Reshaping a minibinder against a Mucilaginibacter response regulator

The surface this binder covered was a hydrophobic patch with a charged rim, formed by two helices and their neighbouring loops. It belongs to a response regulator receiver domain-containing protein from the bacterium Mucilaginibacter. Every structure and binding change described here is a computational prediction, not an experimental observation.

The target sequence: MKKILLVDDNLDIVQIVEEVLAYEGFEVKAEMSGYGLIAIAEEYLPDLVILDYRLGDGNGGELCQQMKTCTALKHIPVIIFSAYIQPGSDLSDFGCDEVILKPFDLEVLAETVKRLLYRNAVKL

The starting design, an 83-residue minibinder: MSERLREILRAFRRIKRVKSLEAKLDIAERFFNRNVAYLAIQLEELREQEPGEENEEEIREIAEAIRYYRDLLRERREERREQ

The predicted pose of the binder on its target:
Amino acid sequence: MKKILLVDDNLDIVQIVEEVLAYEGFEVKAEMSGYGLIAIAEEYLPDLVILDYRLGDGNGGELCQQMKTCTALKHIPVIIFSAYIQPGSDLSDFGCDEVILKPFDLEVLAETVKRLLYRNAVKL
Amino acid sequence: MSERLREILRAFRRIKRVKSLEAKLDIAERFFNRNVAYLAIQLEELREQEPGEENEEEIREIAEAIRYYRDLLRERREERREQ
């Protein structure tokens, strides 16, 4: 069973996404903040991480960058939830694999998760 | 209130009146998959505003719609387990 780590400080988003991904057959661990996320990810070892860009004590782009510089975590696909993409901003600077704009369609989210999870399995 | 929020809440009120459980589950699930993240974001924004009678009514209806969707998801999951 594939494991997903979800970080978003909106409880309704967390609960909705958790339930949809569980319905799709994924195990989900949800966090309301990015505090200590690297340590949590090193212990949980998710197959995919979903990060809200706007987090109370930081941002998801910086957390993504930290994950991608960590040997144990750098191969894990990262989706960032963002309210918008600013002109001149390049989310590849954070190393994320996908950006999903808020508000999003839950079916599109589930399809994106599947695409990223099985993309790397084929190559290895 | 945005036009999108108004349309979503009107559709929710119509869905609540659908009598056939099977038709309701199919239509409501697709509708909510498209719209419930938007509702969750709107709810957060409204809760950050100063309290008022209009805001409280909108908050209640949006929260009801989100809860309705989550209940439908649970119903769908229970049906899959029984098969």

On the target, Ile13, Ile16, Phe104 and Leu106 formed the nonpolar centre, with Lys102 and Pro103 alongside. Asp9, Asn10 and Asp12 lined one edge, and Gln15, Glu19 and Tyr23 ran along a helix. The binder laid its second and third helices across this surface. Each step made one change to the working design, meaning the best design up to that point.

Step 1. Changing asparagine 33 to glycine, in the binder's second helix, was expected to decrease binding relative to the working design. Asn33 had rested against the target's Leu106 and shared a backbone-to-backbone hydrogen bond with it. The variant could not be placed on the target with confidence. Glycine can still make backbone bonds, so its flexibility or the missing side chain may have been the trouble. Asn33 stayed.

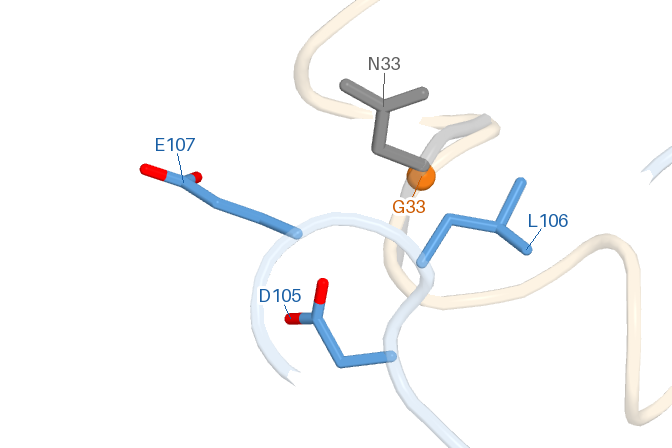
Asparagine 33 to glycine beside the target's Asp105, Leu106 and Glu107, with the old side chain in gray, the new one in orange and target residues in blue. Only one of the repeated predictions is pictured each time, with dashes for its possible hydrogen bonds; the description keeps to bonds found in a majority of the models.

Step 2. Arginine 74 to alanine, in the third helix, neither helped nor hurt predicted binding. Arg74 had formed a salt bridge with the target's Glu19, while alanine made no lasting contact. The bridge was perhaps dispensable because the binder's Arg70 paired with the same glutamate. The change was not kept.

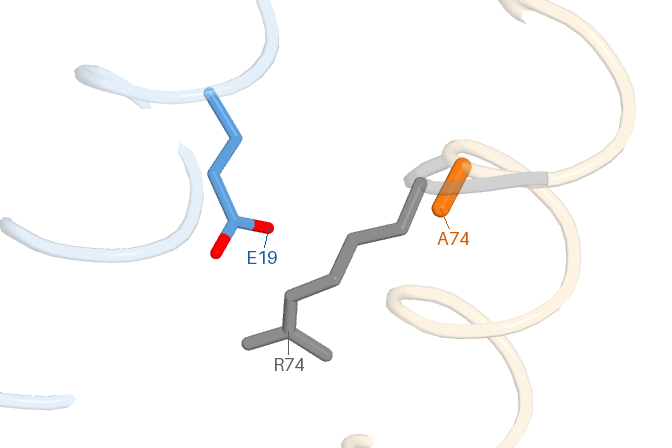
Arginine 74 to alanine, with the target's Glu19.

Step 3. With arginine 80 changed to leucine, near the end of the third helix, modelled engagement with the target likely remained steady. Arg80 had leaned on the target's Tyr23 and hydrogen-bonded to its backbone. Leucine gave up the bond but still touched the tyrosine, suggesting that nonpolar contact was enough at this edge. The working design kept arginine.

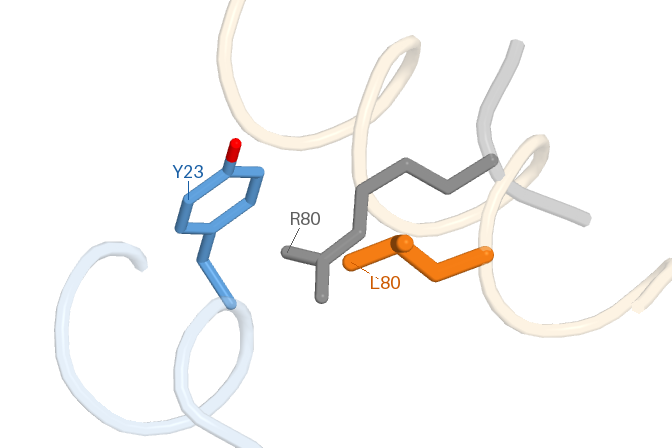
Arginine 80 to leucine next to the target's Tyr23.

Step 4. Arginine 70 to proline, in the middle of the third helix, was predicted to be highly detrimental to binding. Arg70 had lain along the target's Gln15 and Glu19, hydrogen-bonding to the first and forming a salt bridge with the second. No reliable arrangement of the complex emerged with proline, and the change was dropped. Proline both removes those polar groups and tends to disrupt a helix, and this step could not separate the two effects.

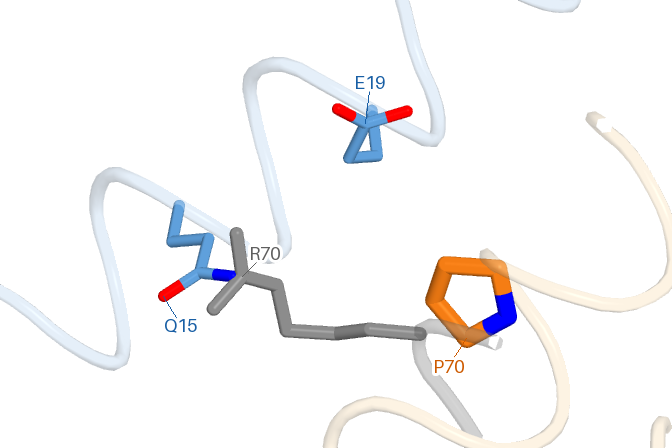
Arginine 70 to proline, shown with Gln15 and Glu19 of the target.

Step 5. Arginine 77 to threonine, further along that helix, presumably left the binder on par with the working design in computed binding. Arg77 had reached the backbone of the target's Glu19 with a hydrogen bond and pressed against Tyr23. The shorter threonine only grazed Tyr23, so this design apparently depended little on those interactions. Arginine was retained.

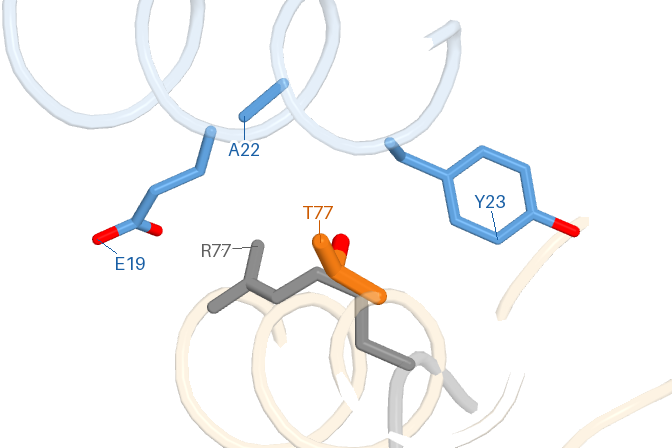
Arginine 77 to threonine near the target's Glu19, Ala22 and Tyr23.

Step 6. Following the change of isoleucine 41 to valine, in the second helix, the binder was predicted to bind less tightly. Ile41 had fitted against Lys102 and Pro103 in a target loop. Valine, one carbon smaller, merely brushed Asn10 and Lys102, and the binder's Asn33 also lost its packing against the target's Leu106. The extra reach of isoleucine probably helped seat the helix, and it stayed.

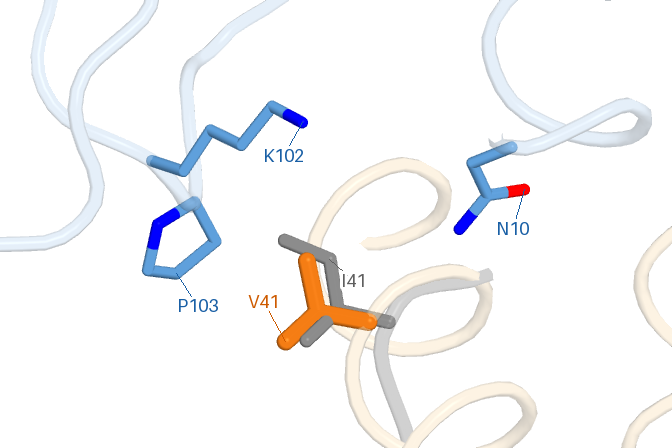
Isoleucine 41 to valine among the target's Asn10, Lys102 and Pro103.

Step 7. Changing tyrosine 69 to proline, in the third helix, was expected to decrease binding. Tyr69 had touched the target's Leu106, whereas proline held no consistent contact. Elsewhere, the binder's Phe32 picked up the target's Ile16 and Leu106, and its Ala37 picked up Pro103. However, the binder's Ala40 no longer lay against the target's Asp12, and its Arg70 let go of Gln15. Such scattered shifts suggest that proline distorted the helix, and the change was discarded.

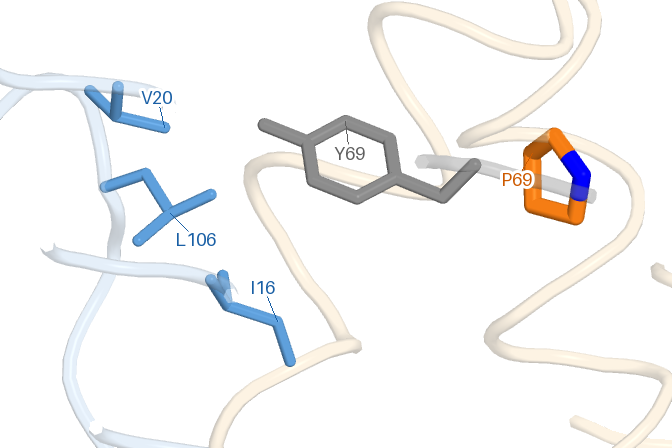
Tyrosine 69 to proline, with the target's Ile16, Val20 and Leu106.

Step 8. Leucine 73 to methionine, also in the third helix, helped predicted binding. Leu73 had contacted only the target's Glu19. Methionine kept that contact and extended to Tyr23, while the binder's Tyr69 gained a contact with the target's Ile16. A longer, more flexible nonpolar chain plausibly followed the surface more closely. Met73 became part of the working design.

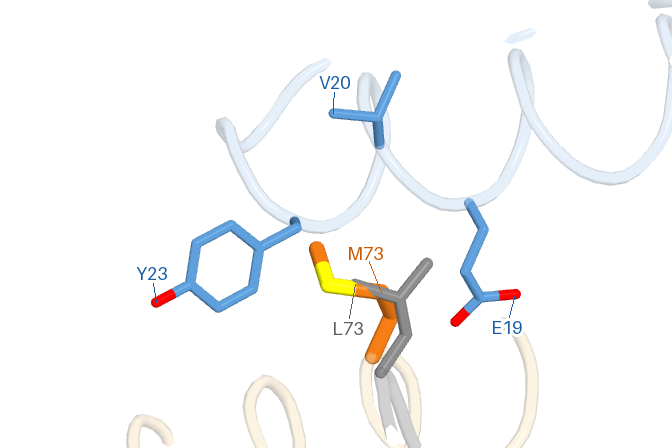
Leucine 73 to methionine facing the target's Glu19, Val20 and Tyr23.

Step 9. With phenylalanine 32 changed to glycine, in the second helix, modelled engagement likely intensified. Phe32 had had no persistent contact with the target, and glycine hardly reached Leu106, so the position's own contacts did not explain the result. Nearby, the binder's Asn33 gained packing and a hydrogen bond with the target's Glu107, and its Arg70 met Ile16. In exchange, the binder's Ile66 left the target's Asp12, and its Tyr69 left Ile16 and Leu106. Removing the bulky ring may have let the helices settle differently. Gly32 was carried forward.

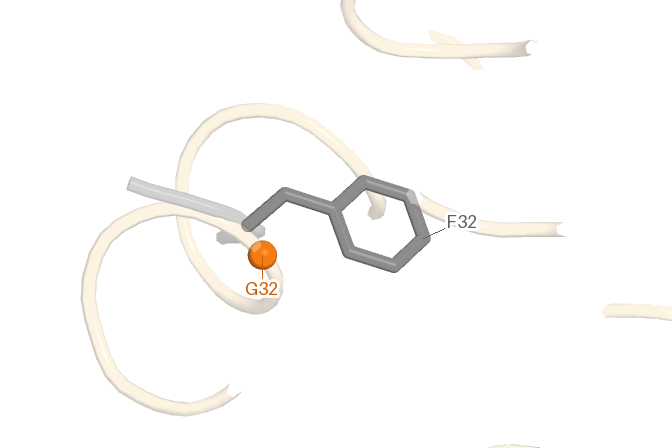
Phenylalanine 32 to glycine, with no target residue close enough to be drawn.

Step 10. Methionine 73 to arginine, in the third helix, was predicted to be strongly detrimental to binding. In the working design, Met73 now lay against the target's Leu106, and the arginine variant gave no trustworthy model of the complex. Although the target's Glu19 was nearby, placing a charge against the hydrophobic patch was probably costly. That reading fits the better showing of both leucine and methionine here. Met73 stayed.

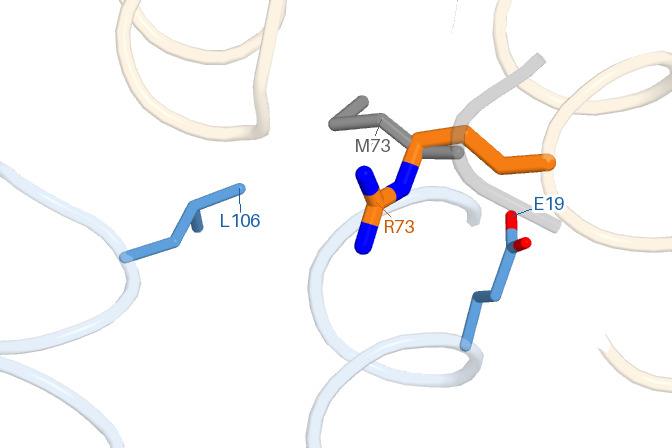
Methionine 73 to arginine, with the target's Glu19 and Leu106.

Step 11. Arginine 77 to tyrosine, one turn further on, presumably made the binder far inferior to the working design in computed binding. By this stage Arg77 was nestled against the target's Val20 as well as Tyr23. With tyrosine, the binder's position on the target became uncertain. A rigid ring may not have fitted where a flexible chain did, though the small threonine had been tolerated in the earlier design. The change was set aside.

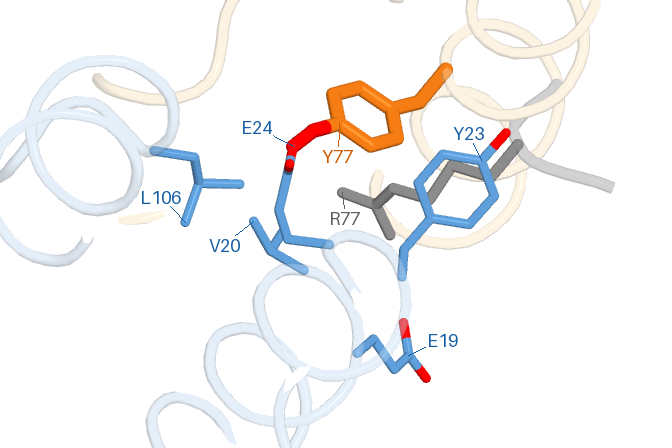
Arginine 77 to tyrosine beside the target's Glu19, Val20, Tyr23, Glu24 and Leu106.

Step 12. Following the change of glutamate 56 to aspartate, early in the third helix, the binder was predicted to bind about as tightly as before. Neither residue made regular contact with the target, and both carry a negative charge, so the interface probably saw little difference. Glu56 remained.

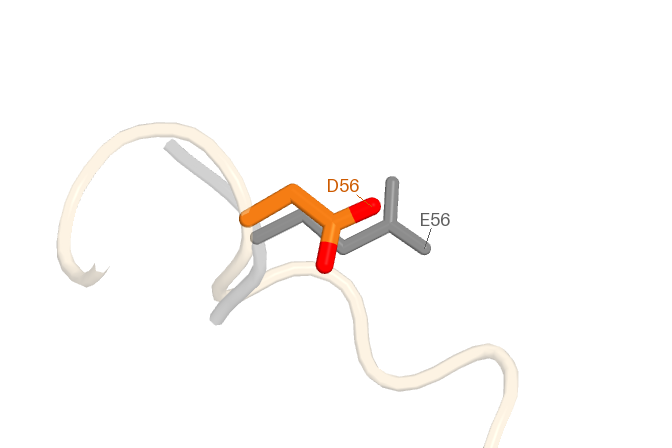
Glutamate 56 to aspartate, with no target residue near enough to show.

Step 13. Changing arginine 77 to lysine, in the third helix, was expected to decrease binding sharply. Lysine kept the contact with the target's Tyr23 but not with Val20, and the binder's Met73 came away from the target's Leu106. Positive charge alone was evidently insufficient, and arginine's broad, flat tip may have supported the local packing. Since threonine had been neutral in step 5, this sensitivity probably arose as the interface rearranged, although threonine was not retested. Arg77 stayed.

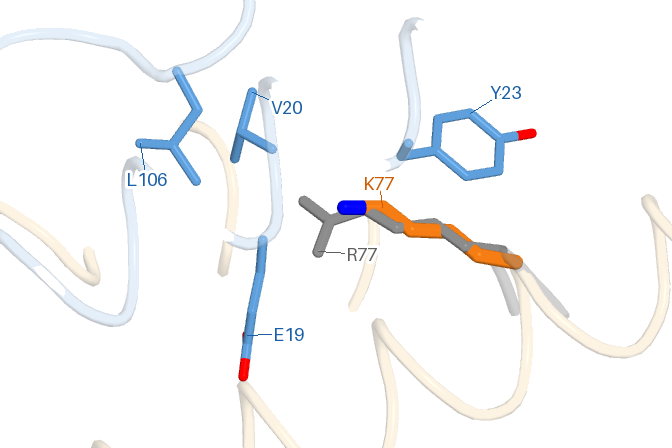
Arginine 77 to lysine, shown with the target's Glu19, Val20, Tyr23 and Leu106.

Step 14. Alanine 37 to isoleucine, in the second helix, helped predicted binding. Ala37 had touched only the target's Phe104. Isoleucine reached Ile13, Ile16, Pro103, Phe104 and Leu106, while the binder's Ala40 gave up its contact with Ile13. The branched nonpolar side chain seems to have filled a hydrophobic hollow that alanine had left largely empty. Ile37 joined the working design.

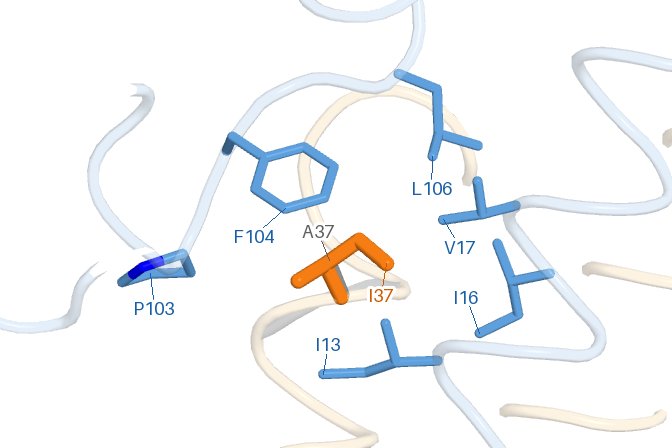
Alanine 37 to isoleucine among the target's Ile13, Ile16, Val17, Pro103, Phe104 and Leu106.

Step 15. With asparagine 33 changed to glutamine, in the second helix, modelled engagement likely held steady. Glutamine preserved the backbone hydrogen bond to the target's Leu106 but lost asparagine's packing against Leu106 and Glu107. The binder's Ile66 and Tyr69 regained the target's Asp12 and Leu106, respectively, while its Met73 lost Leu106 and its Arg77 lost Val20. These trades apparently balanced out. Together with the glycine result, this suggests that a well-positioned backbone mattered more here than the exact side chain. Asn33 was kept.

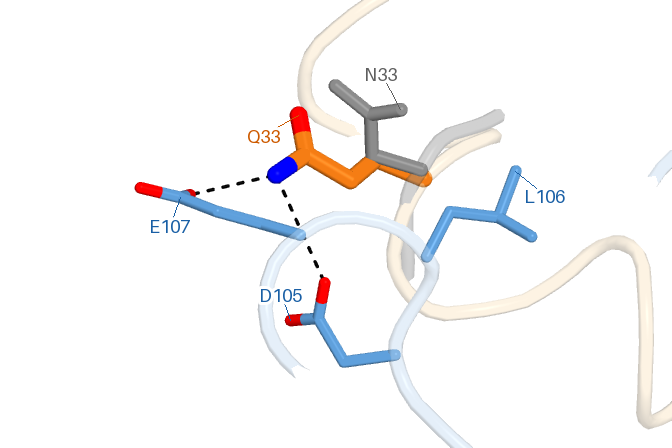
Asparagine 33 to glutamine alongside the target's Asp105, Leu106 and Glu107.

Step 16. Valine 36 to glutamine, in the second helix, was predicted to be neutral for binding. Val36 had sat against the target's Ile16 and Leu106. Glutamine held only Ile16, and the binder's Asn33 also lost its packing against the target's Leu106. The contacts did not explain why these losses cost so little. The change was not adopted.

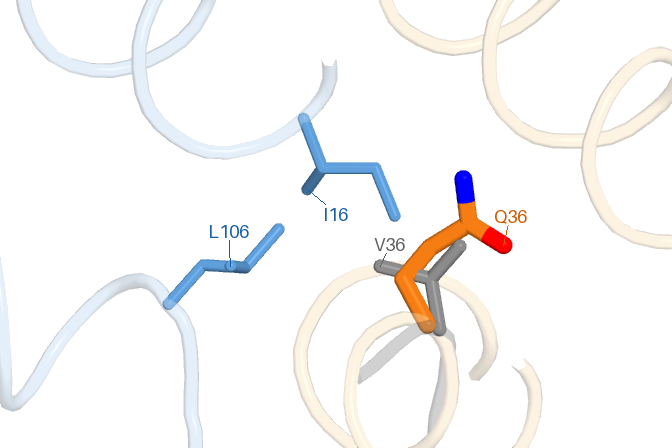
Valine 36 to glutamine, with the target's Ile16 and Leu106.

The best design overall combined three changes: leucine 73 to methionine, phenylalanine 32 to glycine and alanine 37 to isoleucine. It was predicted to bind far better than the starting design, and its interface was modelled with confidence.

The final sequence: MSERLREILRAFRRIKRVKSLEAKLDIAERFGNRNVIYLAIQLEELREQEPGEENEEEIREIAEAIRYYRDLMRERREERREQ

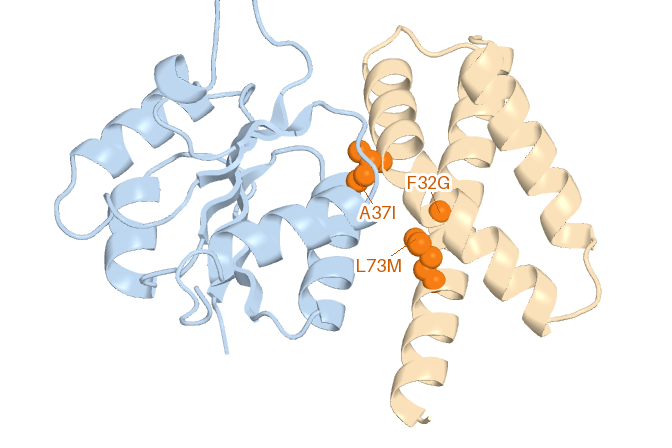
The whole final complex, with the target in pale blue, the binder in pale orange and the side chains that differ from the start as orange spheres.

For this target, the predictions favor a binder that fills the hydrophobic centre. That means a sizeable branched side chain at binder position 37, isoleucine rather than valine at 41 against the target's Lys102 and Pro103, and a flexible nonpolar residue such as methionine at 73. They also favor asparagine or glutamine at 33, with its backbone bonded to the target's Leu106, and glycine over phenylalanine at 32.

At the rim, the predictions favor keeping the binder's Arg70 against the target's Gln15 and Glu19, and its Arg77 against Val20 and Tyr23. The binder's Ala40 and Glu44 also hydrogen-bonded to the target's Asn10, and its Arg47 paired with Asp12, but their importance went untested. Binder positions 36, 56, 74 and 80 tolerated the single substitutions tried. The changes to avoid, by these predictions, are proline at 69 or 70, glycine at 33, arginine at 73 and, once Met73 and Gly32 are in place, lysine or tyrosine at 77.